Tuning a nanobody against a Zavarzinia DUF3168 protein

The target, a DUF3168 domain-containing protein from Zavarzinia: MIDPVIARLKATAMPPLRLIEGMAELASLAGKQPRAMPAAYVVPLDERAEPAATTLRVRQRVTVTFGVIVIARNVSDLGRGGASLADLAPVREAVRAALLGWGEGDGVTDSPITFAGGQVLDADAGLVAWQDSFTTALYYQQS

The starting nanobody: QVQLQESGGGLVQPGGSLRLSCAASGTPSGFGPMGWYRQAPGKERELVASITLLDTTNYAESVEGRFTISRDNVKNTLYLQMNSLKPEDTAMYYCRDGYSGSWGQGTQVTVSS

Modelled complex:
Amino acid sequence: MIDPVIARLKATAMPPLRLIEGMAELASLAGKQPRAMPAAYVVPLDERAEPAATTLRVRQRVTVTFGVIVIARNVSDLGRGGASLADLAPVREAVRAALLGWGEGDGVTDSPITFAGGQVLDADAGLVAWQDSFTTALYYQQS
Amino acid sequence: QVQLQESGGGLVQPGGSLRLSCAASGTPSGFGPMGWYRQAPGKERELVASITLLDTTNYAESVEGRFTISRDNVKNTLYLQMNSLKPEDTAMYYCRDGYSGSWGQGTQVTVSS
Repeated sequence: MIDPVIARLKATAMPPLRLIEGMAELASLAGKQPRAMPAAYVVPLDERAEPAATTLRVRQRVTVTFGVIVIARNVSDLGRGGASLADLAPVREAVRAALLGWGEGDGVTDSPITFAGGQVLDADAGLVAWQDSFTTALYYQQS
Repeated sequence: QVQLQESGGGLVQPGGSLRLSCAASGTPSGFGPMGWYRQAPGKERELVASITLLDTTNYAESVEGRFTISRDNVKNTLYLQMNSLKPEDTAMYYCRDGYSGSWGQGTQVTVSS
């Protein structure tokens, strides 16, 4: 479901986002910066299965957590870190507006996407990286 | 859900070098900082080096200039290059995922003349 989330963000959160990519592109950054900022990277974080709900065919509800990592210029890095969080606020708000309550109605997820939390990942080297986490559900079942 | 496995420890003479690896498996709960810690017998575990998503590094004063932390996000592997090793570097070395708080099992480094 990562690719549908990327497509959703491209359709509804550009602007303010300038670049939206996935885990492979984030992994290739390795000390480099995104080609355009503010950038978002949609990544898988966690899956937790509930016990199977059926006696005849396996069907499980799986809670899925994914992240949206936003990277933006840290204009206050030259002396302070505080202004970088203000630069993130409208970007993070656009991501939440695009994703909260979405997914189930389009067959992407089996429950609406909800916000799970946020945290700073890095605030140095002229950049700030922030991860927002979202939860949803999928049903995995025997074909 | 992250599982960490260290390797690359061993016995080495003073002044020698070792490269530790930490293979991470499973889906990480986040892309927070990762680090190497060490614990000598009878001592508390201490931070040796840490690295963030954008490769911001931090080192313990006792190892600065001699050790280098790096990560390969494609291979999901954390490295510690240890140069100019001293007997006081002898310890069990642990990898930690700072976001989940998960630890590896450790790899022994012994520097003996």

The site is a largely hydrophobic sheet surface, including Val43, Leu45, Ile69, Ile71 and Leu121, bordered by acidic Asp122 and Asp124 and a helix bearing Met23 and Leu26. The nanobody meets it mainly through CDR1 and CDR2. Numbering runs sequentially along each chain, and every mutation is in the binder. All structures and all verdicts on binding are computed, not measured. Each step modifies the working design, the best so far.

The first step is T27S/S29K/L53I/L54E. In CDR1, Thr27 and, faintly, Ser29 touch target Leu45; in CDR2, Leu53 meets target Leu26, and Leu54 meets Asp122 and Leu127. Is the variant predicted to bind more tightly or loosely? More loosely, with no reliable pose. Glutamate beside an aspartate may be repelled, though any of the mutations could contribute.

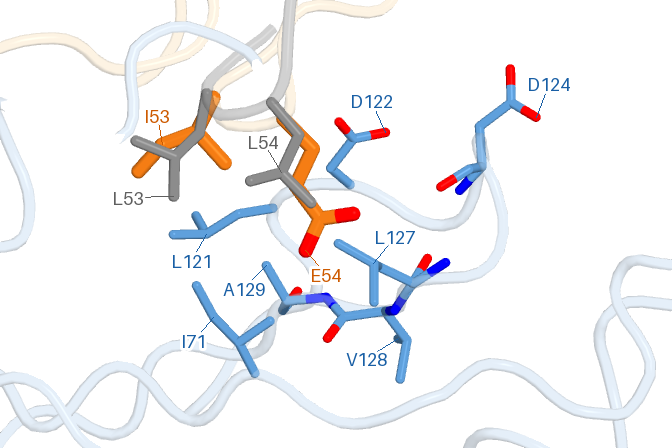
L53I/L54E on the earlier pose near target Ile71, Asp122 and Leu127, with old side chains gray, new ones orange and target residues blue. The close-ups each come from a single predicted structure, whose polar contacts are dashed; the text goes by what most predictions agree on, which may be fewer bonds.

Next comes P28G/F31G/D55G. Pro28 grazes target Leu45, Phe31 lies against Met23, Leu26, Val43, Leu45 and Ile69, and Asp55 hydrogen-bonds to the Gly31 backbone. How does modelled recognition change? It worsens, and the placement becomes uncertain. Stripping a ring from that hydrophobic patch is a plausible cause.

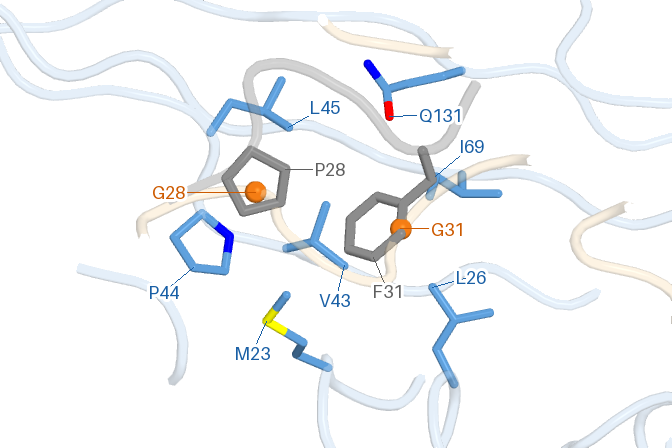
F31G/P28G near target Leu26, Val43, Leu45 and Ile69.

D55S alone shortens the CDR2 residue that bonds to target Gly31. Is predicted affinity gained or lost? It is gained, and this becomes the working design. Ser55 only brushes target Ala30 and Gly31, so contacts do not explain the gain; shedding negative charge near an acidic site may help.

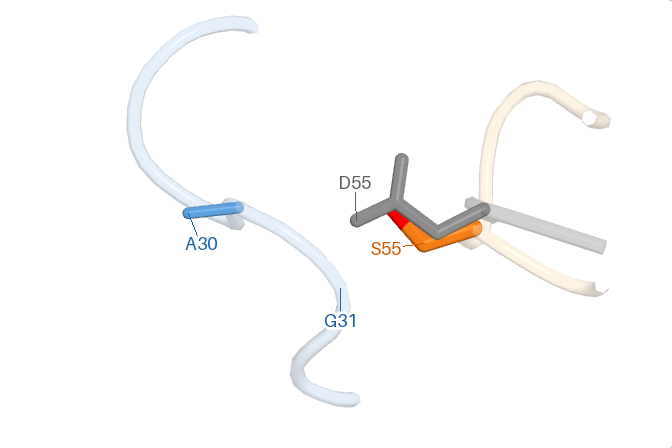
D55S beside target Ala30 and Gly31.

L54F enlarges a leucine now resting on target Ile71, Asp122 and Leu127. Should binding be tighter or looser? Much looser, the prediction says, and no dependable pose emerges. The ring perhaps cannot fit with the loop seated as it is.

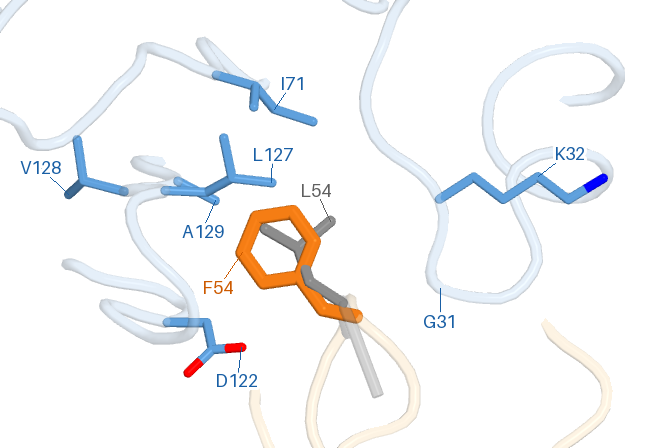
L54F near target Ile71, Asp122 and Leu127.

T27F replaces a CDR1 threonine now leaning on target Asp46. What happens to computed recognition? It declines, leaving the binding position unclear. A bulky, oily ring may suit this acidic edge poorly.

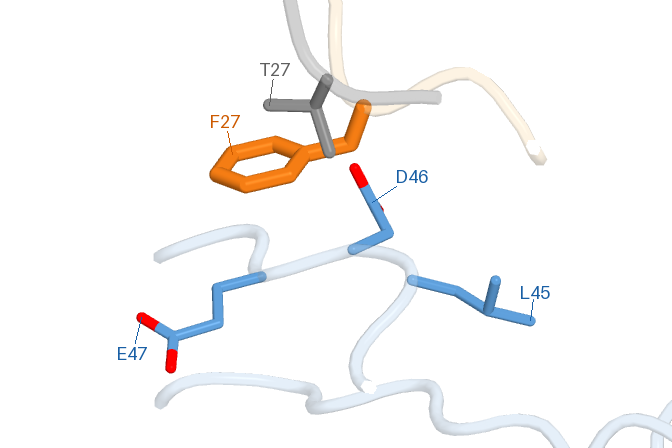
T27F near target Leu45, Asp46 and Glu47.

Now consider L53F/L54F/S55Q/G98E. Leu53 skims target Leu26, Ile69 and Leu121, and Leu54 sits on Ile71, Asp122 and Leu127. Ser55 brushes Ala30 and Gly31, while Gly98 in CDR3 grazes Gln119. Does expected affinity rise or fall? It rises, and all four mutations are kept.

The pose shifts. Phe53 packs against target Leu26, Ile69, Ile71, Leu121 and Ala129, Phe54 extends to Val128 and Ala129, and both backbones hydrogen-bond to Asp122. Gln55 settles on Ala30 and Gly31, Glu98 makes no lasting contact, and CDR1 gives up its backbone bonds to Gln131. Since L54F alone was harmful, its ring probably needs the new seating, though no single mutation can take the credit.

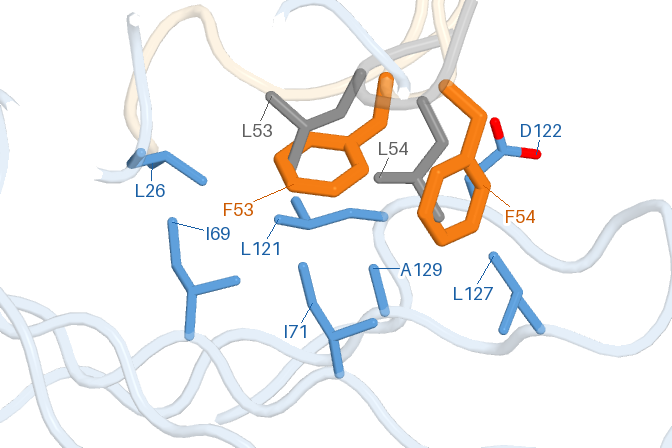
L53F/L54F among target Leu26, Ile69, Ile71, Leu121 and Asp122.

G30S alters a CDR1 glycine with no steady target contact. Tighter or looser? Neither: predicted affinity is about the same, and the working design stays. The serine also finds no partner, which probably explains the indifference.

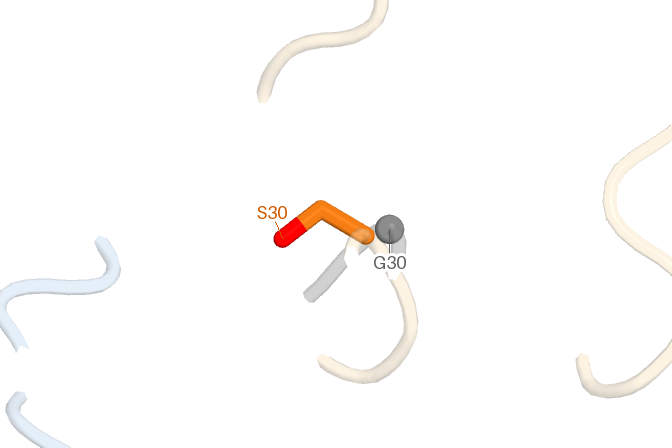
G30S, with no target residue close enough to draw.

F54P replaces the residue that covers target Ile71 and Leu127 to Ala129 and bonds to Asp122. How does modelled recognition respond? It deteriorates sharply. The binder moves, Pro54 merely grazes target Leu26 and Gly31, and Thr52 and Phe53 also lose their bonds to Asp122. Proline lacks both an aromatic ring and a backbone NH, so it likely undoes packing and hydrogen bonding together.

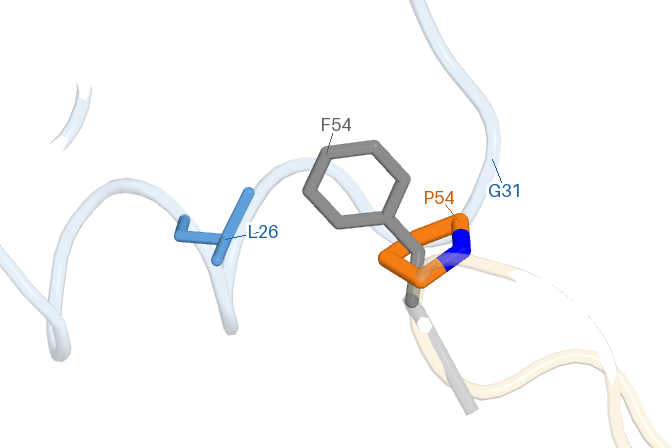
F54P near target Leu26 and Gly31, with the old binder laid onto the new pose.

S29A/P33I changes CDR1 residues that lightly touch target Gln131 and Leu121, respectively. Is affinity predicted to grow or shrink? It shrinks. The replacements make similarly faint contacts, offering no explanation, although Pro33 may help shape the loop.

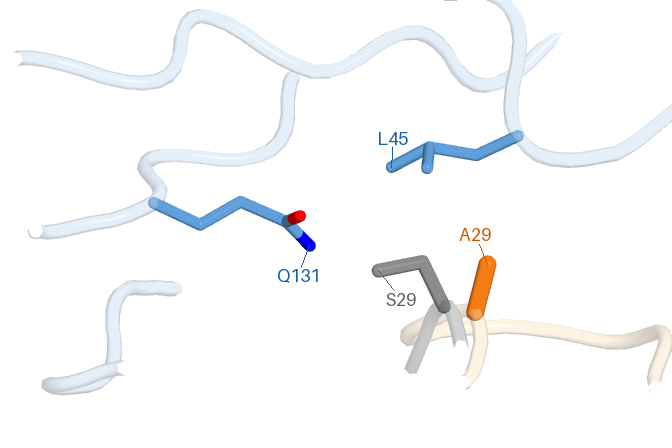
S29A near target Leu45 and Gln131.

In S29N/G30S/T56K, Ser29 starts out brushing target Gln131, Gly30 is free, and Thr56 in CDR2 hydrogen-bonds to Asp124. Is computed binding tighter or looser? About equal, so nothing is kept. Asn29 skims target Leu45 and Gln119, Ser30 remains free, and Lys56 only grazes Asp124. Charge attraction might offset the lost bond.

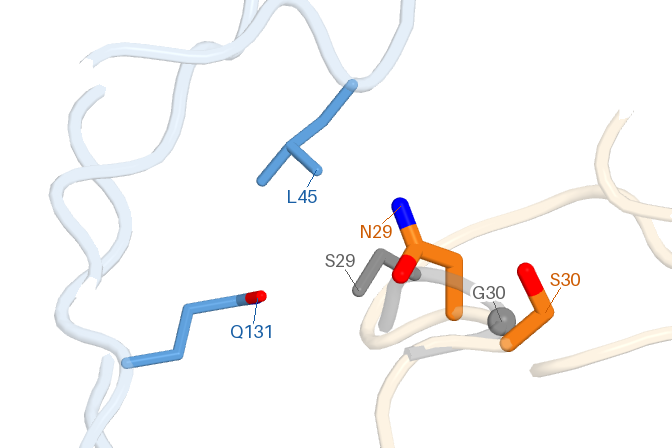
S29N/G30S near target Leu45 and Gln131.

S29G/G32A/F54W/Q55I spans both loops. Ser29 and Gly32 lightly touch target Gln131 and Leu121, Phe54 fills its place by Ile71, and Gln55 rests on Ala30 and Gly31. What becomes of predicted recognition? It falls steeply, with no trustworthy pose. Tryptophan may be too large here, but it is not tested alone.

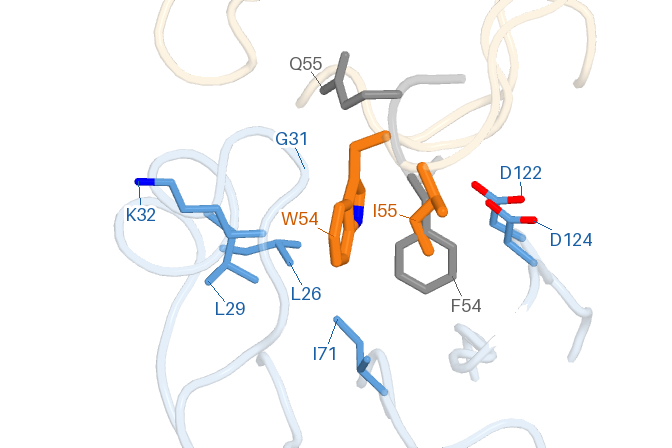
F54W/Q55I near target Leu26, Gly31, Ile71 and Asp122.

Take T27V/F31Y/F53Y/Y99R. Phe31 and Phe53 cover the hydrophobic patch around target Ile69, while Thr27 skims Leu45, Asp46 and Thr65, and Tyr99 in CDR3 skims Gln119. Does the modelled variant gain or lose affinity? It loses. Val27 packs on target Asp46 and Thr65, and Arg99 bonds to the Val120 backbone. However, Tyr31 leaves Met23, Leu26 and Val43, and Tyr53 leaves Leu26, Ile69 and Ile71. The added hydroxyls are probably unwelcome on so nonpolar a surface.

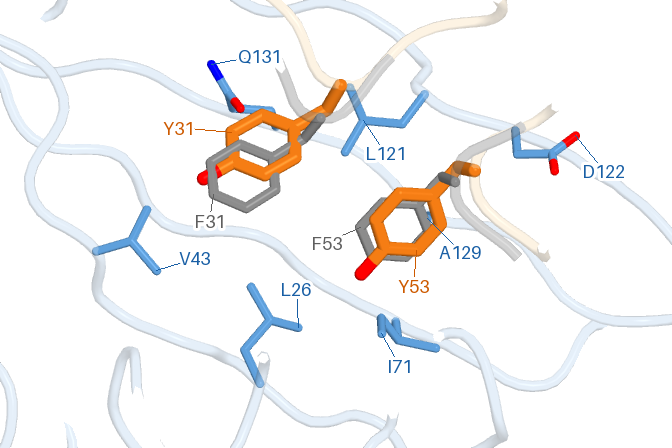
F31Y/F53Y near target Leu26, Val43, Ile71 and Leu121.

F31L/P33S/T56I replaces the ring spanning target Met23 to Leu45, the proline near Leu121 and the threonine bonded to Asp124. Is tighter or looser binding expected? Far looser, without a credible pose. Reduced hydrophobic cover, a more mobile loop and a missing hydrogen bond could each contribute.

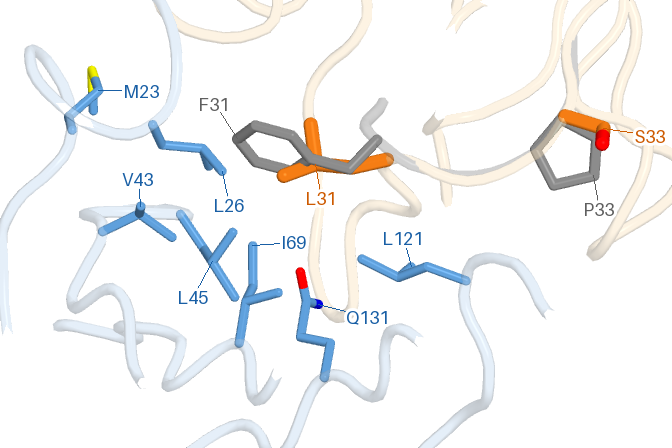
F31L/P33S near target Val43, Leu45, Ile69 and Leu121.

With P28G/G30S/T56K, the outgoing residues are Pro28 on target Gln119, the unengaged Gly30, and Thr56 bonded to Asp124. How is computed recognition affected? It improves, and all three carry forward. Gly28 and Ser30 make no steady contact, and Lys56 only brushes Asp124. The latter two mutations were neutral alongside S29N, which hints that removing the proline lets CDR1 settle better, without proving it.

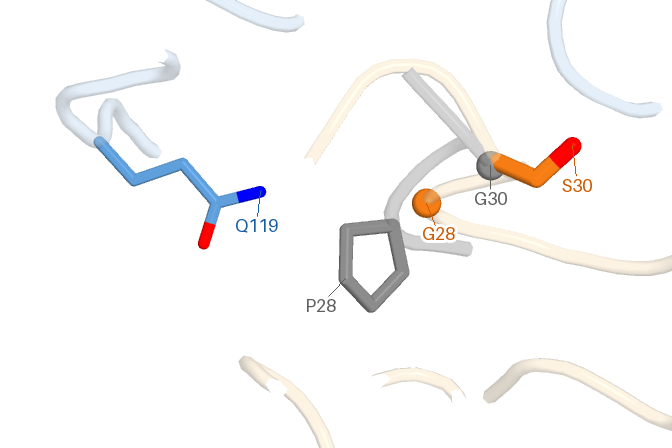
P28G/G30S near target Gln119.

M34K/N58K changes a CDR1 and a CDR2 residue, neither steadily touching the target. Does predicted affinity go up or down? Up, and both join the working design. The lysines make no steady contact either, so long-range attraction to the acidic site is only a guess.

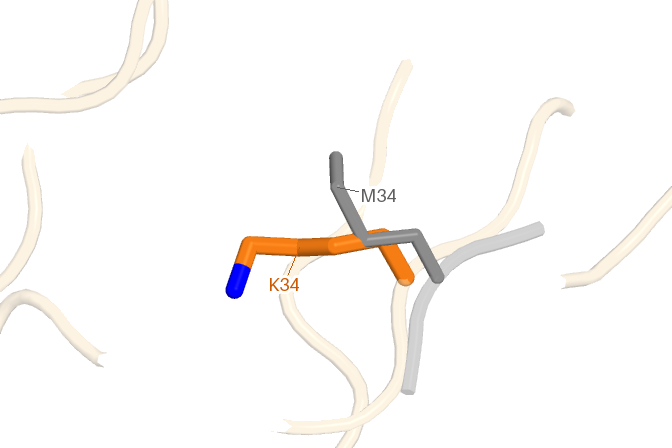
M34K, with no target residue close enough to draw.

S29F/Q55G/Y99L alters Ser29, whose backbone again bonds to target Gln131, Gln55 on Gly31, and Tyr99, now on Val120 and Leu121. Is the modelled binding tighter or looser? Roughly unchanged, so the working design stands. Phe29 keeps the bond and adds packing on target Leu45, Gly55 loses contact, and Leu99 moves to Gln119. Gains and losses may cancel.

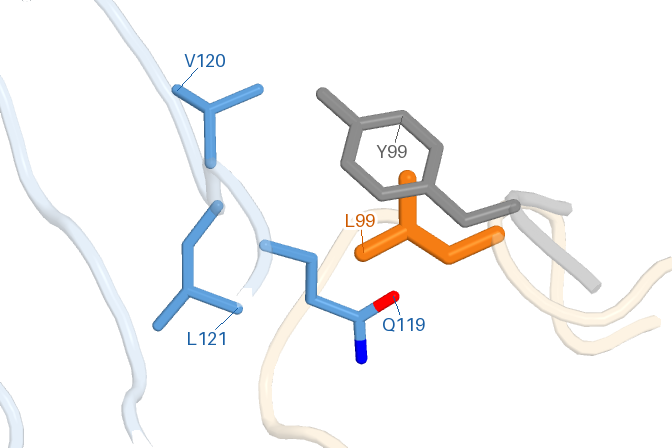
Y99L near target Gln119, Val120 and Leu121.

The best design overall is the one reached with M34K/N58K: QVQLQESGGGLVQPGGSLRLSCAASGTGSSFGPKGWYRQAPGKERELVASITFFQKTKYAESVEGRFTISRDNVKNTLYLQMNSLKPEDTAMYYCRDEYSGSWGQGTQVTVSS

It carries P28G/G30S/M34K/L53F/L54F/D55Q/T56K/N58K/G98E and is predicted to bind far better than the start, with moderate confidence in the interface. In this model Lys56 forms a salt bridge with target Asp124, and framework residues Asn73 and Val74 lean on the helix.

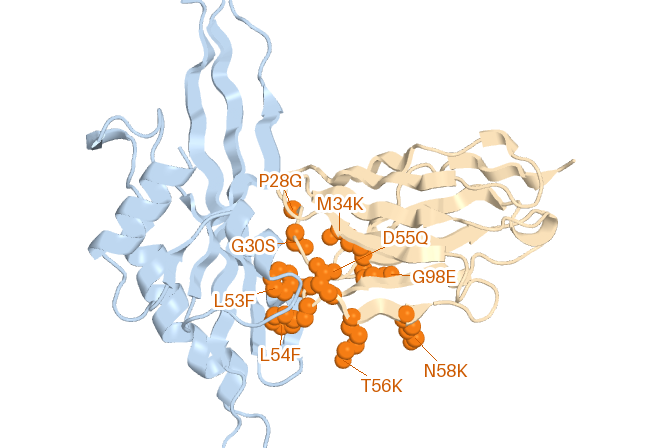
The final complex, with the target pale blue, the binder pale orange and side chains that differ from the start as orange spheres.

The predictions favor phenylalanines at binder positions 31, 53 and 54, covering the hydrophobic surface from target Val43 and Leu45 across Ile69 and Ile71 to Leu127. The ring at 54 helps only as part of the combined change that includes Phe53. Hydrogen bonds hold the margins: Thr52 and the backbone of 54 reach target Asp122, and the CDR1 backbone reaches Asp46 and Gln131. The favored design also has glycine at 28, a neutral residue at 55, and lysines at 34, 56 and 58, while positions 29 and 30 appear fairly tolerant. Avoid proline at 54 and phenylalanine at 27. On the weaker evidence of combined mutations, also avoid shrinking Phe31, adding hydroxyls to the rings at 31 and 53, replacing Pro33, or placing glutamate or tryptophan at 54.